Q: The target is a histidine triad (HIT) family protein from Agitococcus: MPTIFEKIIAGQAPCHKIAETNLALAFLDIRPLSKGHTLVIPKRHSLDLLAIEQHDLFAVMDLAQQVAKRQMTVLAADGITVWQHNRKAGGQDVFHFHTHVIPRWNGKKLNRPAPLATQQELAALAQLLQF

The starting binder is a nanobody: EVQLVESGGGLVQAGGSLRLSCAASGRTSSLNIVGWFRQAPGKERTFVARIALAIDDTYYADSVKGRFTISRDNAKNTVYLQMNSLKPEDTAIYYCAARSRETLTTTYQYWGQGTQVTVSS

In silico complex, binder last:
Amino acid sequence: MPTIFEKIIAGQAPCHKIAETNLALAFLDIRPLSKGHTLVIPKRHSLDLLAIEQHDLFAVMDLAQQVAKRQMTVLAADGITVWQHNRKAGGQDVFHFHTHVIPRWNGKKLNRPAPLATQQELAALAQLLQF
Amino acid sequence: EVQLVESGGGLVQAGGSLRLSCAASGRTSSLNIVGWFRQAPGKERTFVARIALAIDDTYYADSVKGRFTISRDNAKNTVYLQMNSLKPEDTAIYYCAARSRETLTTTYQYWGQGTQVTVSS
């Protein structure tokens, strides 16, 4: 059964794309913990860190690094939090490997709860961050 | 290659207001954040407020939250600090500072000379 990420990759669900490579895709999280919160996923389905093939893992992490650098330069982030969860016990909520790249600013807490962002906010952020 | 010049400082009675300006010149398109810092006599320079320019995101030190407002006029390359309900403890030299998007450093690379704010009781 496809997850929402397979549907996004197949063009069957919308997303706010930041970047795409041959093996990986980066797009904005619709429930951002901070402005610019980005997900980076492999295009081939892999469940988690335990299942992902090395070539896909390297491609995802390479793209995640590029996203983080853009968040630092374009959004003036003070730091970057990178999260990746494995299985339900590890906090995984979509069963397709995904790395969270979360820009942070000194003194600001993450949005908890993380409300649904508007399409206008996401479109504006994607336009700034895309590469 | 970026110059910052503060203005608008002065003497004001407690409860009063001042508006500081930070005029930027040079390669201002390289800036991604502008902030205000202050240094009271005999103390370390401390953070006051900053604005992340691409997204107009603001953040304030707890000591000034609700009283101070940072804003900008992109057409004039100027960032403002509106200071209301001033208290004697706000007395300090106020510095404008900026950070460039051209590096990954989080330190502020450009600093103004400062403007004195004195709040009398």

Where do they meet?

A: On a patch of target helices and loops, plus the strand residue Asp78. The binder's CDR1 lies by target Ala76, CDR2 by Lys35, Trp105, Lys108 and Leu128, and CDR3 along the stretch from Lys69 to Asp78. Numbering is sequential along each chain, not an antibody scheme. All structures and binding changes here are computed, not measured. Each step is compared with the reference, the best design so far.

Q: Should I expect T106R to leave binding intact, or change it?

A: Change it, much for the worse, by prediction. Binder Thr106 rests against target Asp78. Arginine might seem a natural partner for that acid, but it only grazes Asp78 and Met72, and binder Asp57 loses its salt bridge to target Lys35. The long side chain may not fit here.

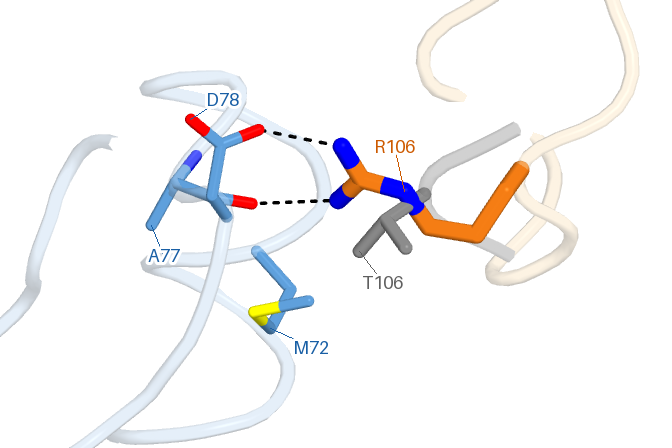
T106R near target Met72, Ala77 and Asp78, with the old side chain gray, the new one orange and target residues blue. Only one of the repeated predictions is pictured each time, with dashes for its possible hydrogen bonds; the text follows the consensus of the predictions, so the two can differ.

Q: Describe the binding consequence of Y59V+T106S.

A: Decline, predicted to be steep. Binder Tyr59 lies against target Gly107 and Lys108 and hydrogen-bonds to the Gly107 backbone. With it and binder Thr106 both shortened, the complex cannot be modelled reliably, and neither mutation can be singled out.

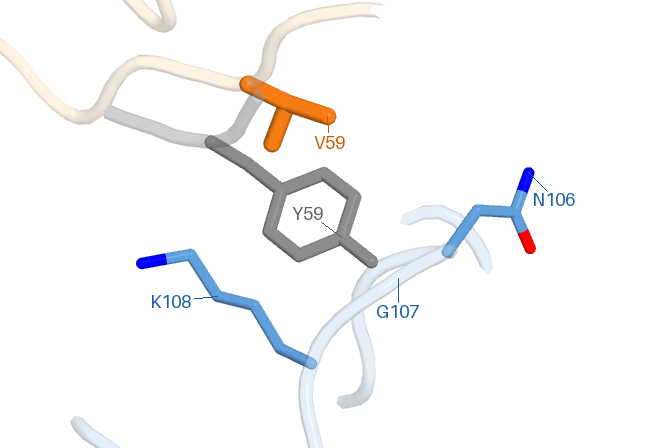
Y59V beside target Asn106, Gly107 and Lys108.

Q: Does Y59S improve binding, or is it a liability?

A: It's a predicted liability. Serine gives up the tyrosine's packing and hydrogen bond and only brushes target Asn106 and Lys108. Its hydroxyl apparently cannot stand in for the ring.

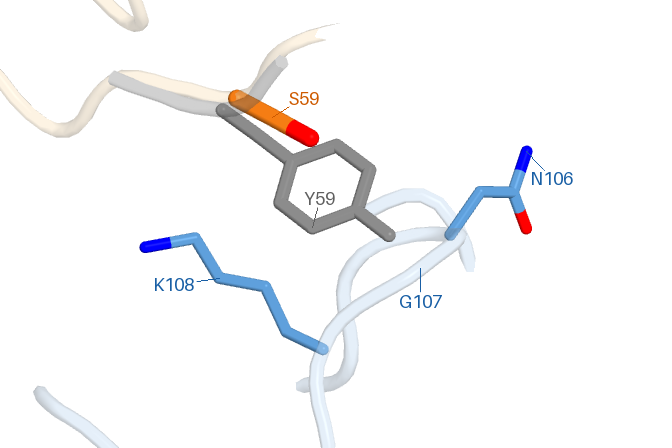
Y59S beside target Asn106, Gly107 and Lys108.

Q: Would T103Y change binding?

A: Yes, it is predicted to be far worse. Binder Thr103, in CDR3, hardly reaches target Thr73, and the tyrosine variant has no dependable placement. Bulk might disturb the loop, but the contacts don't settle it.

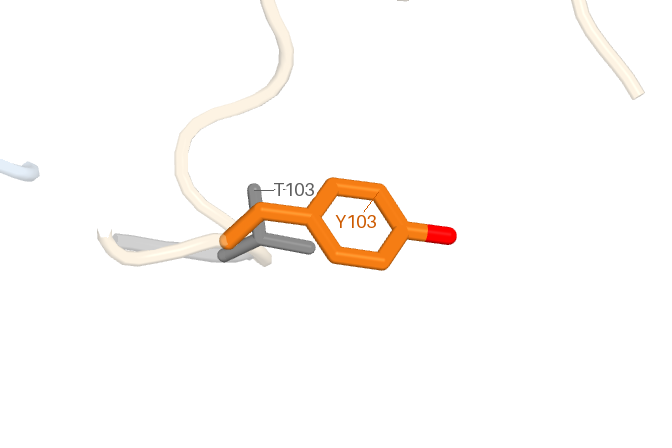
T103Y, with no target residue close enough to draw.

Q: A verdict on Y59A?

A: Decline, in the prediction. Alanine keeps no stable contact with the target, which suggests that the binder needs a larger side chain to reach target Gly107 and Lys108.

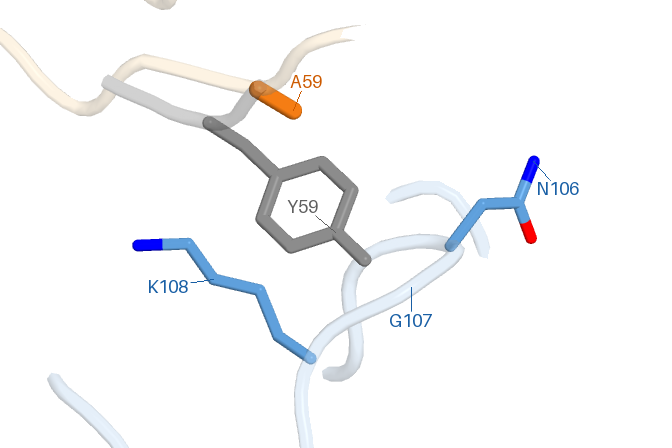
Y59A beside target Asn106, Gly107 and Lys108.

Q: Is Y59F a help or a liability?

A: Neither; predicted binding is about the same. Phenylalanine loses the hydrogen bond but still lies against target Gly107 and Lys108. Set beside serine and alanine, this implies that the ring matters and the hydroxyl is dispensable. The starting design remains the reference.

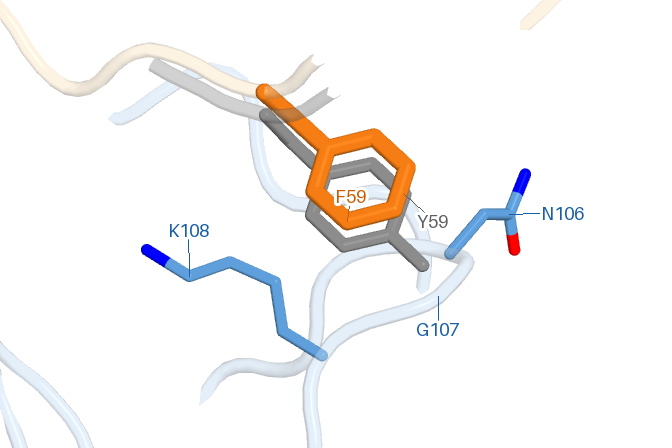
Y59F beside target Asn106, Gly107 and Lys108.

Q: Should I expect D57F+R99T to leave binding intact?

A: No, expect it to be much worse. Binder Asp57 forms salt bridges with target Lys35 and Lys108, while binder Arg99 pairs with target Asp78 and hydrogen-bonds to the backbone of Ala76 and Ala77. Without both charges, no credible complex emerges. Lost charge pairing is a likely cause, though each mutation's share is unknown.

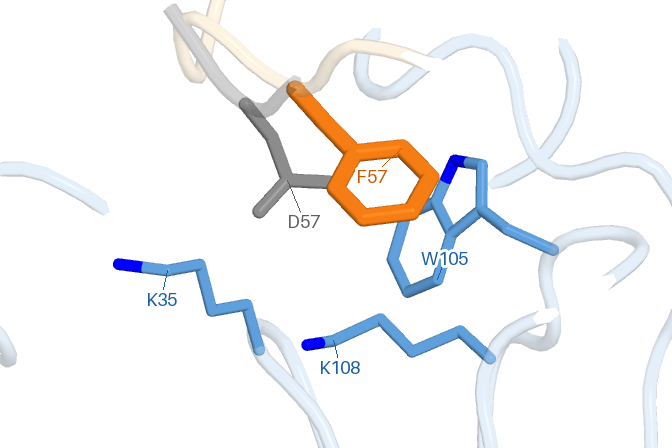
D57F near target Lys35, Trp105 and Lys108.

Q: Sum up A52S.

A: Decline, and a large one as computed. Binder Ala52, in CDR2, sits at the edge of contact with target Leu75, Ala76 and Trp105. Serine gains a hydrogen bond to the Leu75 backbone, but binder Tyr59 and Arg99 lose theirs to target Gly107 and Ala77. A polar group may be a poor match for these largely nonpolar neighbours.

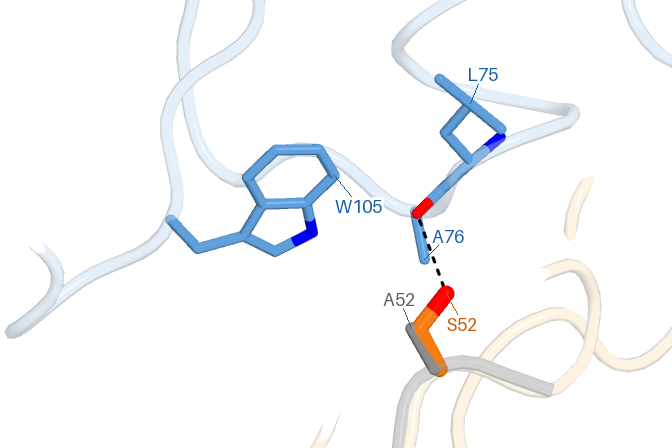
A52S among target Leu75, Ala76 and Trp105.

Q: Does A52L improve binding, or is it a liability?

A: It improves predicted binding. Leucine packs against target Trp105, which alanine scarcely reaches. That hydrophobic contact seems to outweigh a lost hydrogen bond between binder Asn32 and the backbone of target Met72. A52L joins the reference.

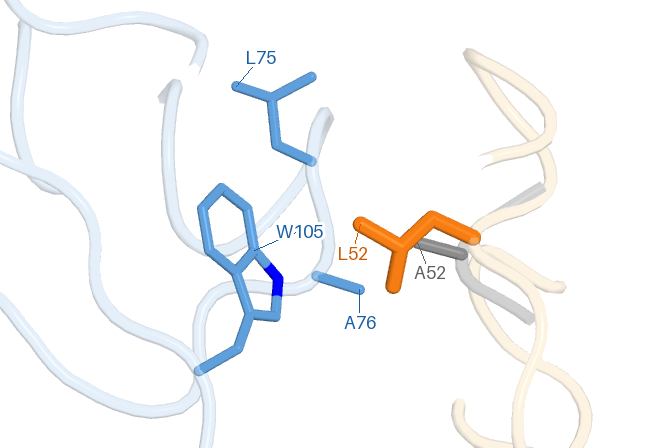
A52L among target Leu75, Ala76 and Trp105.

Q: Does Y59F+L104T leave binding as it is, or change it?

A: It changes it for the worse, in the model. Binder Phe59 keeps the ring contacts without the hydrogen bond. In CDR3, Leu104 lies against target Lys69 and Met72, whereas the shorter, more polar threonine keeps only Met72.

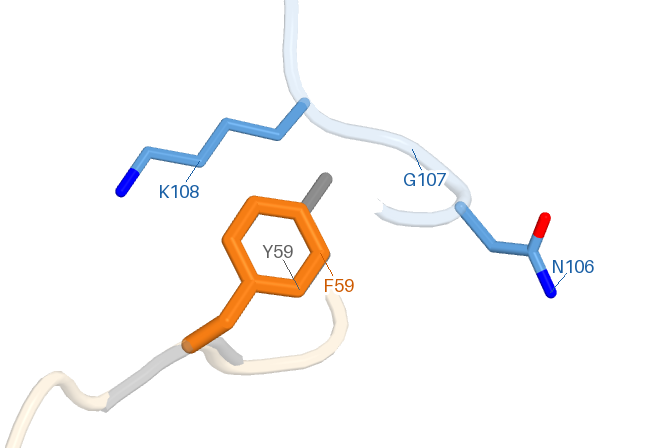
Y59F, one of the paired mutations, beside target Asn106, Gly107 and Lys108.

Q: What is the consequence of Y59F alone on this reference?

A: None to speak of is predicted. The ring again covers target Gly107 and Lys108, and the reference keeps Tyr59. This points to L104T as the cost in the previous step, probably through lost packing on target Lys69.

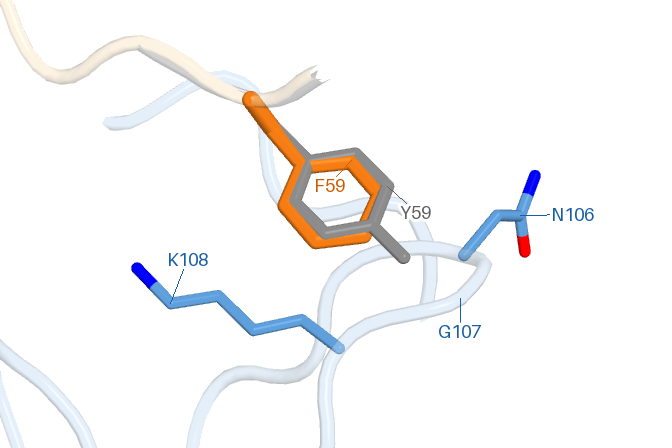
Y59F beside target Asn106, Gly107 and Lys108.

Q: Is R99M an improvement or a liability?

A: A severe liability, by prediction. Methionine is long but uncharged, so it cannot replace arginine's salt bridge to target Asp78 or its hydrogen bonds to the backbone of Ala76 and Ala77. The variant has no trustworthy binding geometry, consistent with binder Arg99 being an anchor.

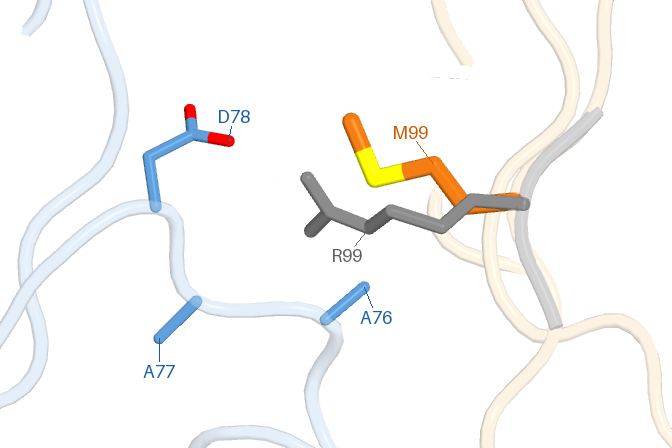
R99M laid onto the earlier design's pose, near target Ala76, Ala77 and Asp78.

Q: Should I expect I33S to leave binding intact, or change it?

A: Expect a change for the better. Binder Ile33, in CDR1, rests on target Ala76, and serine only skims it, while binder Ala54 gains contact with target Leu128. The smaller residue may let CDR2 settle, though the local contacts don't explain the gain. The reference now carries I33S+A52L.

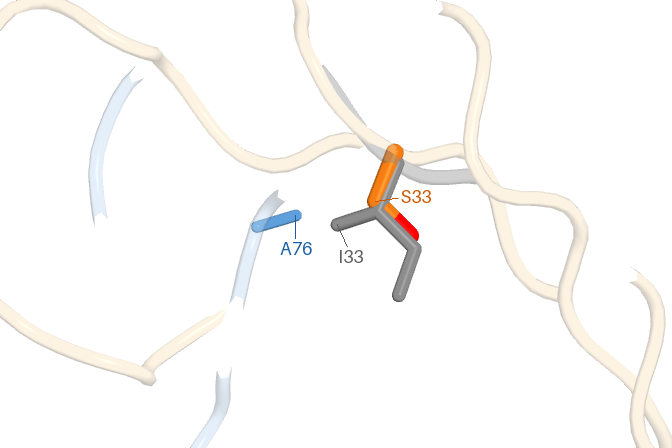
I33S beside target Ala76.

Q: What verdict describes L52F?

A: Decline, according to the model. Phenylalanine keeps leucine's contact with target Trp105 and adds Lys108, but binder Ile55 comes off target Lys35. The rigid ring may crowd its neighbours, and new polar contacts elsewhere apparently don't compensate.

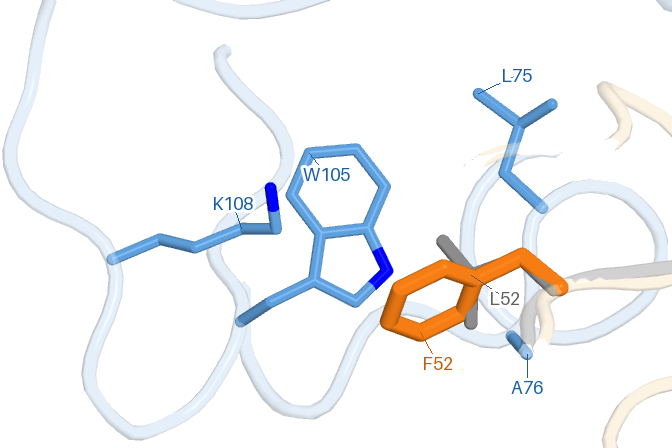
L52F among target Leu75, Ala76, Trp105 and Lys108.

Q: Does D57I+L104F help binding or hurt it?

A: It is predicted to hurt badly. Binder Ile57 touches target Lys35 but cannot make aspartate's salt bridges to Lys35 and Lys108. Binder Phe104 keeps target Lys69 and adds Thr73, while the binder's Ala54 packing and Tyr59 hydrogen bond disappear. The missing charge is a plausible cause, but the mutations aren't tested separately.

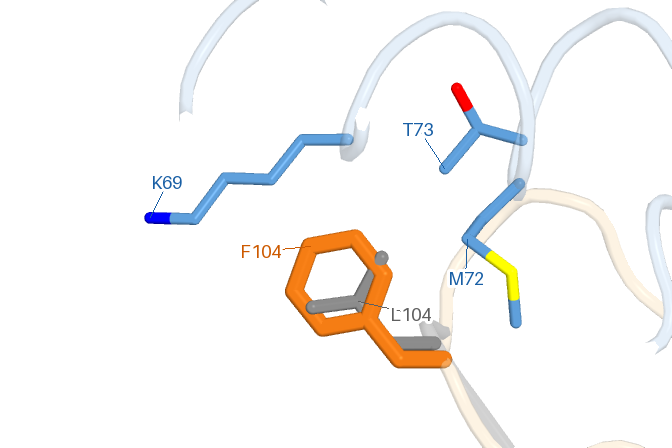
L104F near target Lys69, Met72 and Thr73.

Q: Would L52K+T103I leave binding intact?

A: No, computed binding is far worse. Lysine puts a charge where binder Leu52 meets target Trp105, and isoleucine replaces a threonine in slight contact with target Thr73. With no reliable structure for the variant, either or both could be responsible.

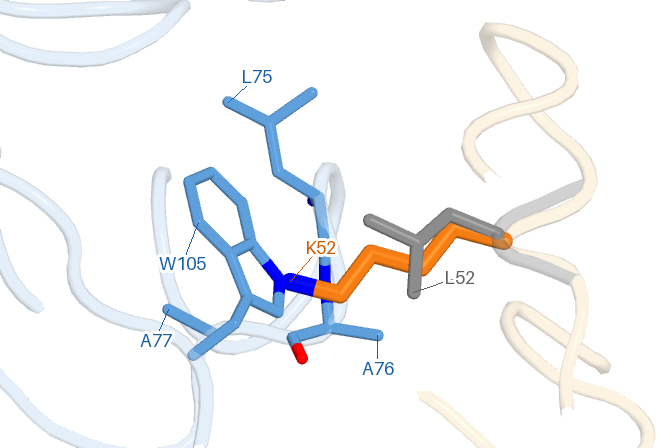
L52K laid onto the earlier design's pose, near target Leu75, Ala76, Ala77 and Trp105.

Q: Give me a verdict on N32I.

A: Decline is the prediction. Binder Asn32 hydrogen-bonds to the backbone of target Thr73 and leans on Ala76. Isoleucine touches both, but its side chain cannot form that bond, which probably explains the loss.

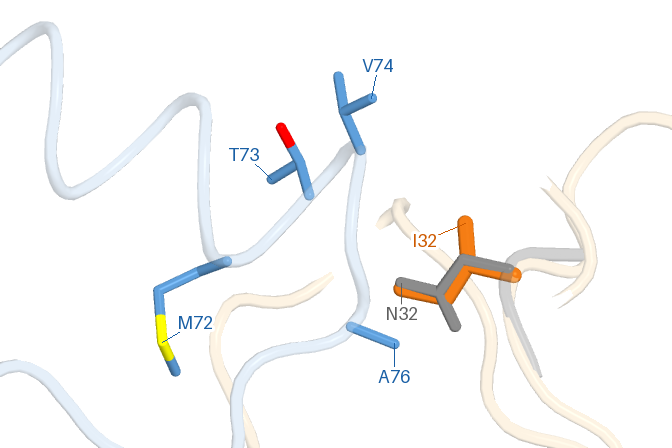
N32I near target Met72, Thr73, Val74 and Ala76.

Q: Does I55L+Y59F improve binding, or is it a liability?

A: It improves modelled binding and becomes the reference. Binder Leu55 keeps isoleucine's contacts with target Lys35 and Leu75 and adds Trp105. Binder Phe59 trades target Gly107 for Trp105 while keeping Lys108. Binder Arg50 also gains a salt bridge to target Asp78 and no longer sits close to the like-charged Lys108. Fuller packing around the tryptophan may be the benefit. Y59F alone is neutral on earlier references, but I55L is never tested alone, so the two may cooperate.

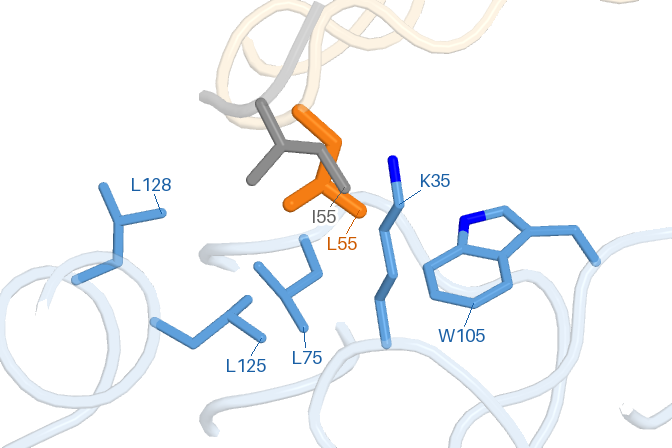
I55L among target Lys35, Leu75, Trp105, Leu125 and Leu128.

Q: Which design is best overall?

A: The one carrying I33S+A52L+I55L+Y59F, predicted to bind far better than the start, with a confidently modelled interface: EVQLVESGGGLVQAGGSLRLSCAASGRTSSLNSVGWFRQAPGKERTFVARILLALDDTFYADSVKGRFTISRDNAKNTVYLQMNSLKPEDTAIYYCAARSRETLTTTYQYWGQGTQVTVSS

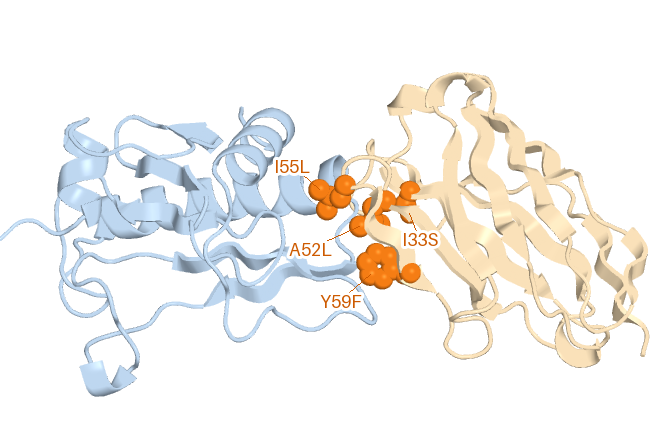
The final complex, with the target pale blue, the binder pale orange and side chains that differ from the start as orange spheres.

Q: What does this target want from a binder?

A: The predictions favor hydrophobic packing around target Trp105, from leucines at binder positions 52 and 55 and an aromatic ring at 59. Around that, they favor matched polar partners: binder Arg99 and Arg50 for target Asp78, binder Asp57 for target Lys35, and binder Asn32 for the backbone of target Thr73. Elsewhere on the binder, they prefer a small serine at 33, leucine at 104 and threonines at 103 and 106.

They argue against serine or phenylalanine at 52, small residues at 59, nonpolar replacements at 32 and 99, tyrosine at 103 and arginine at 106. Removing the charge at 57 or adding one at 52 also looks risky, though that evidence comes only from paired mutations.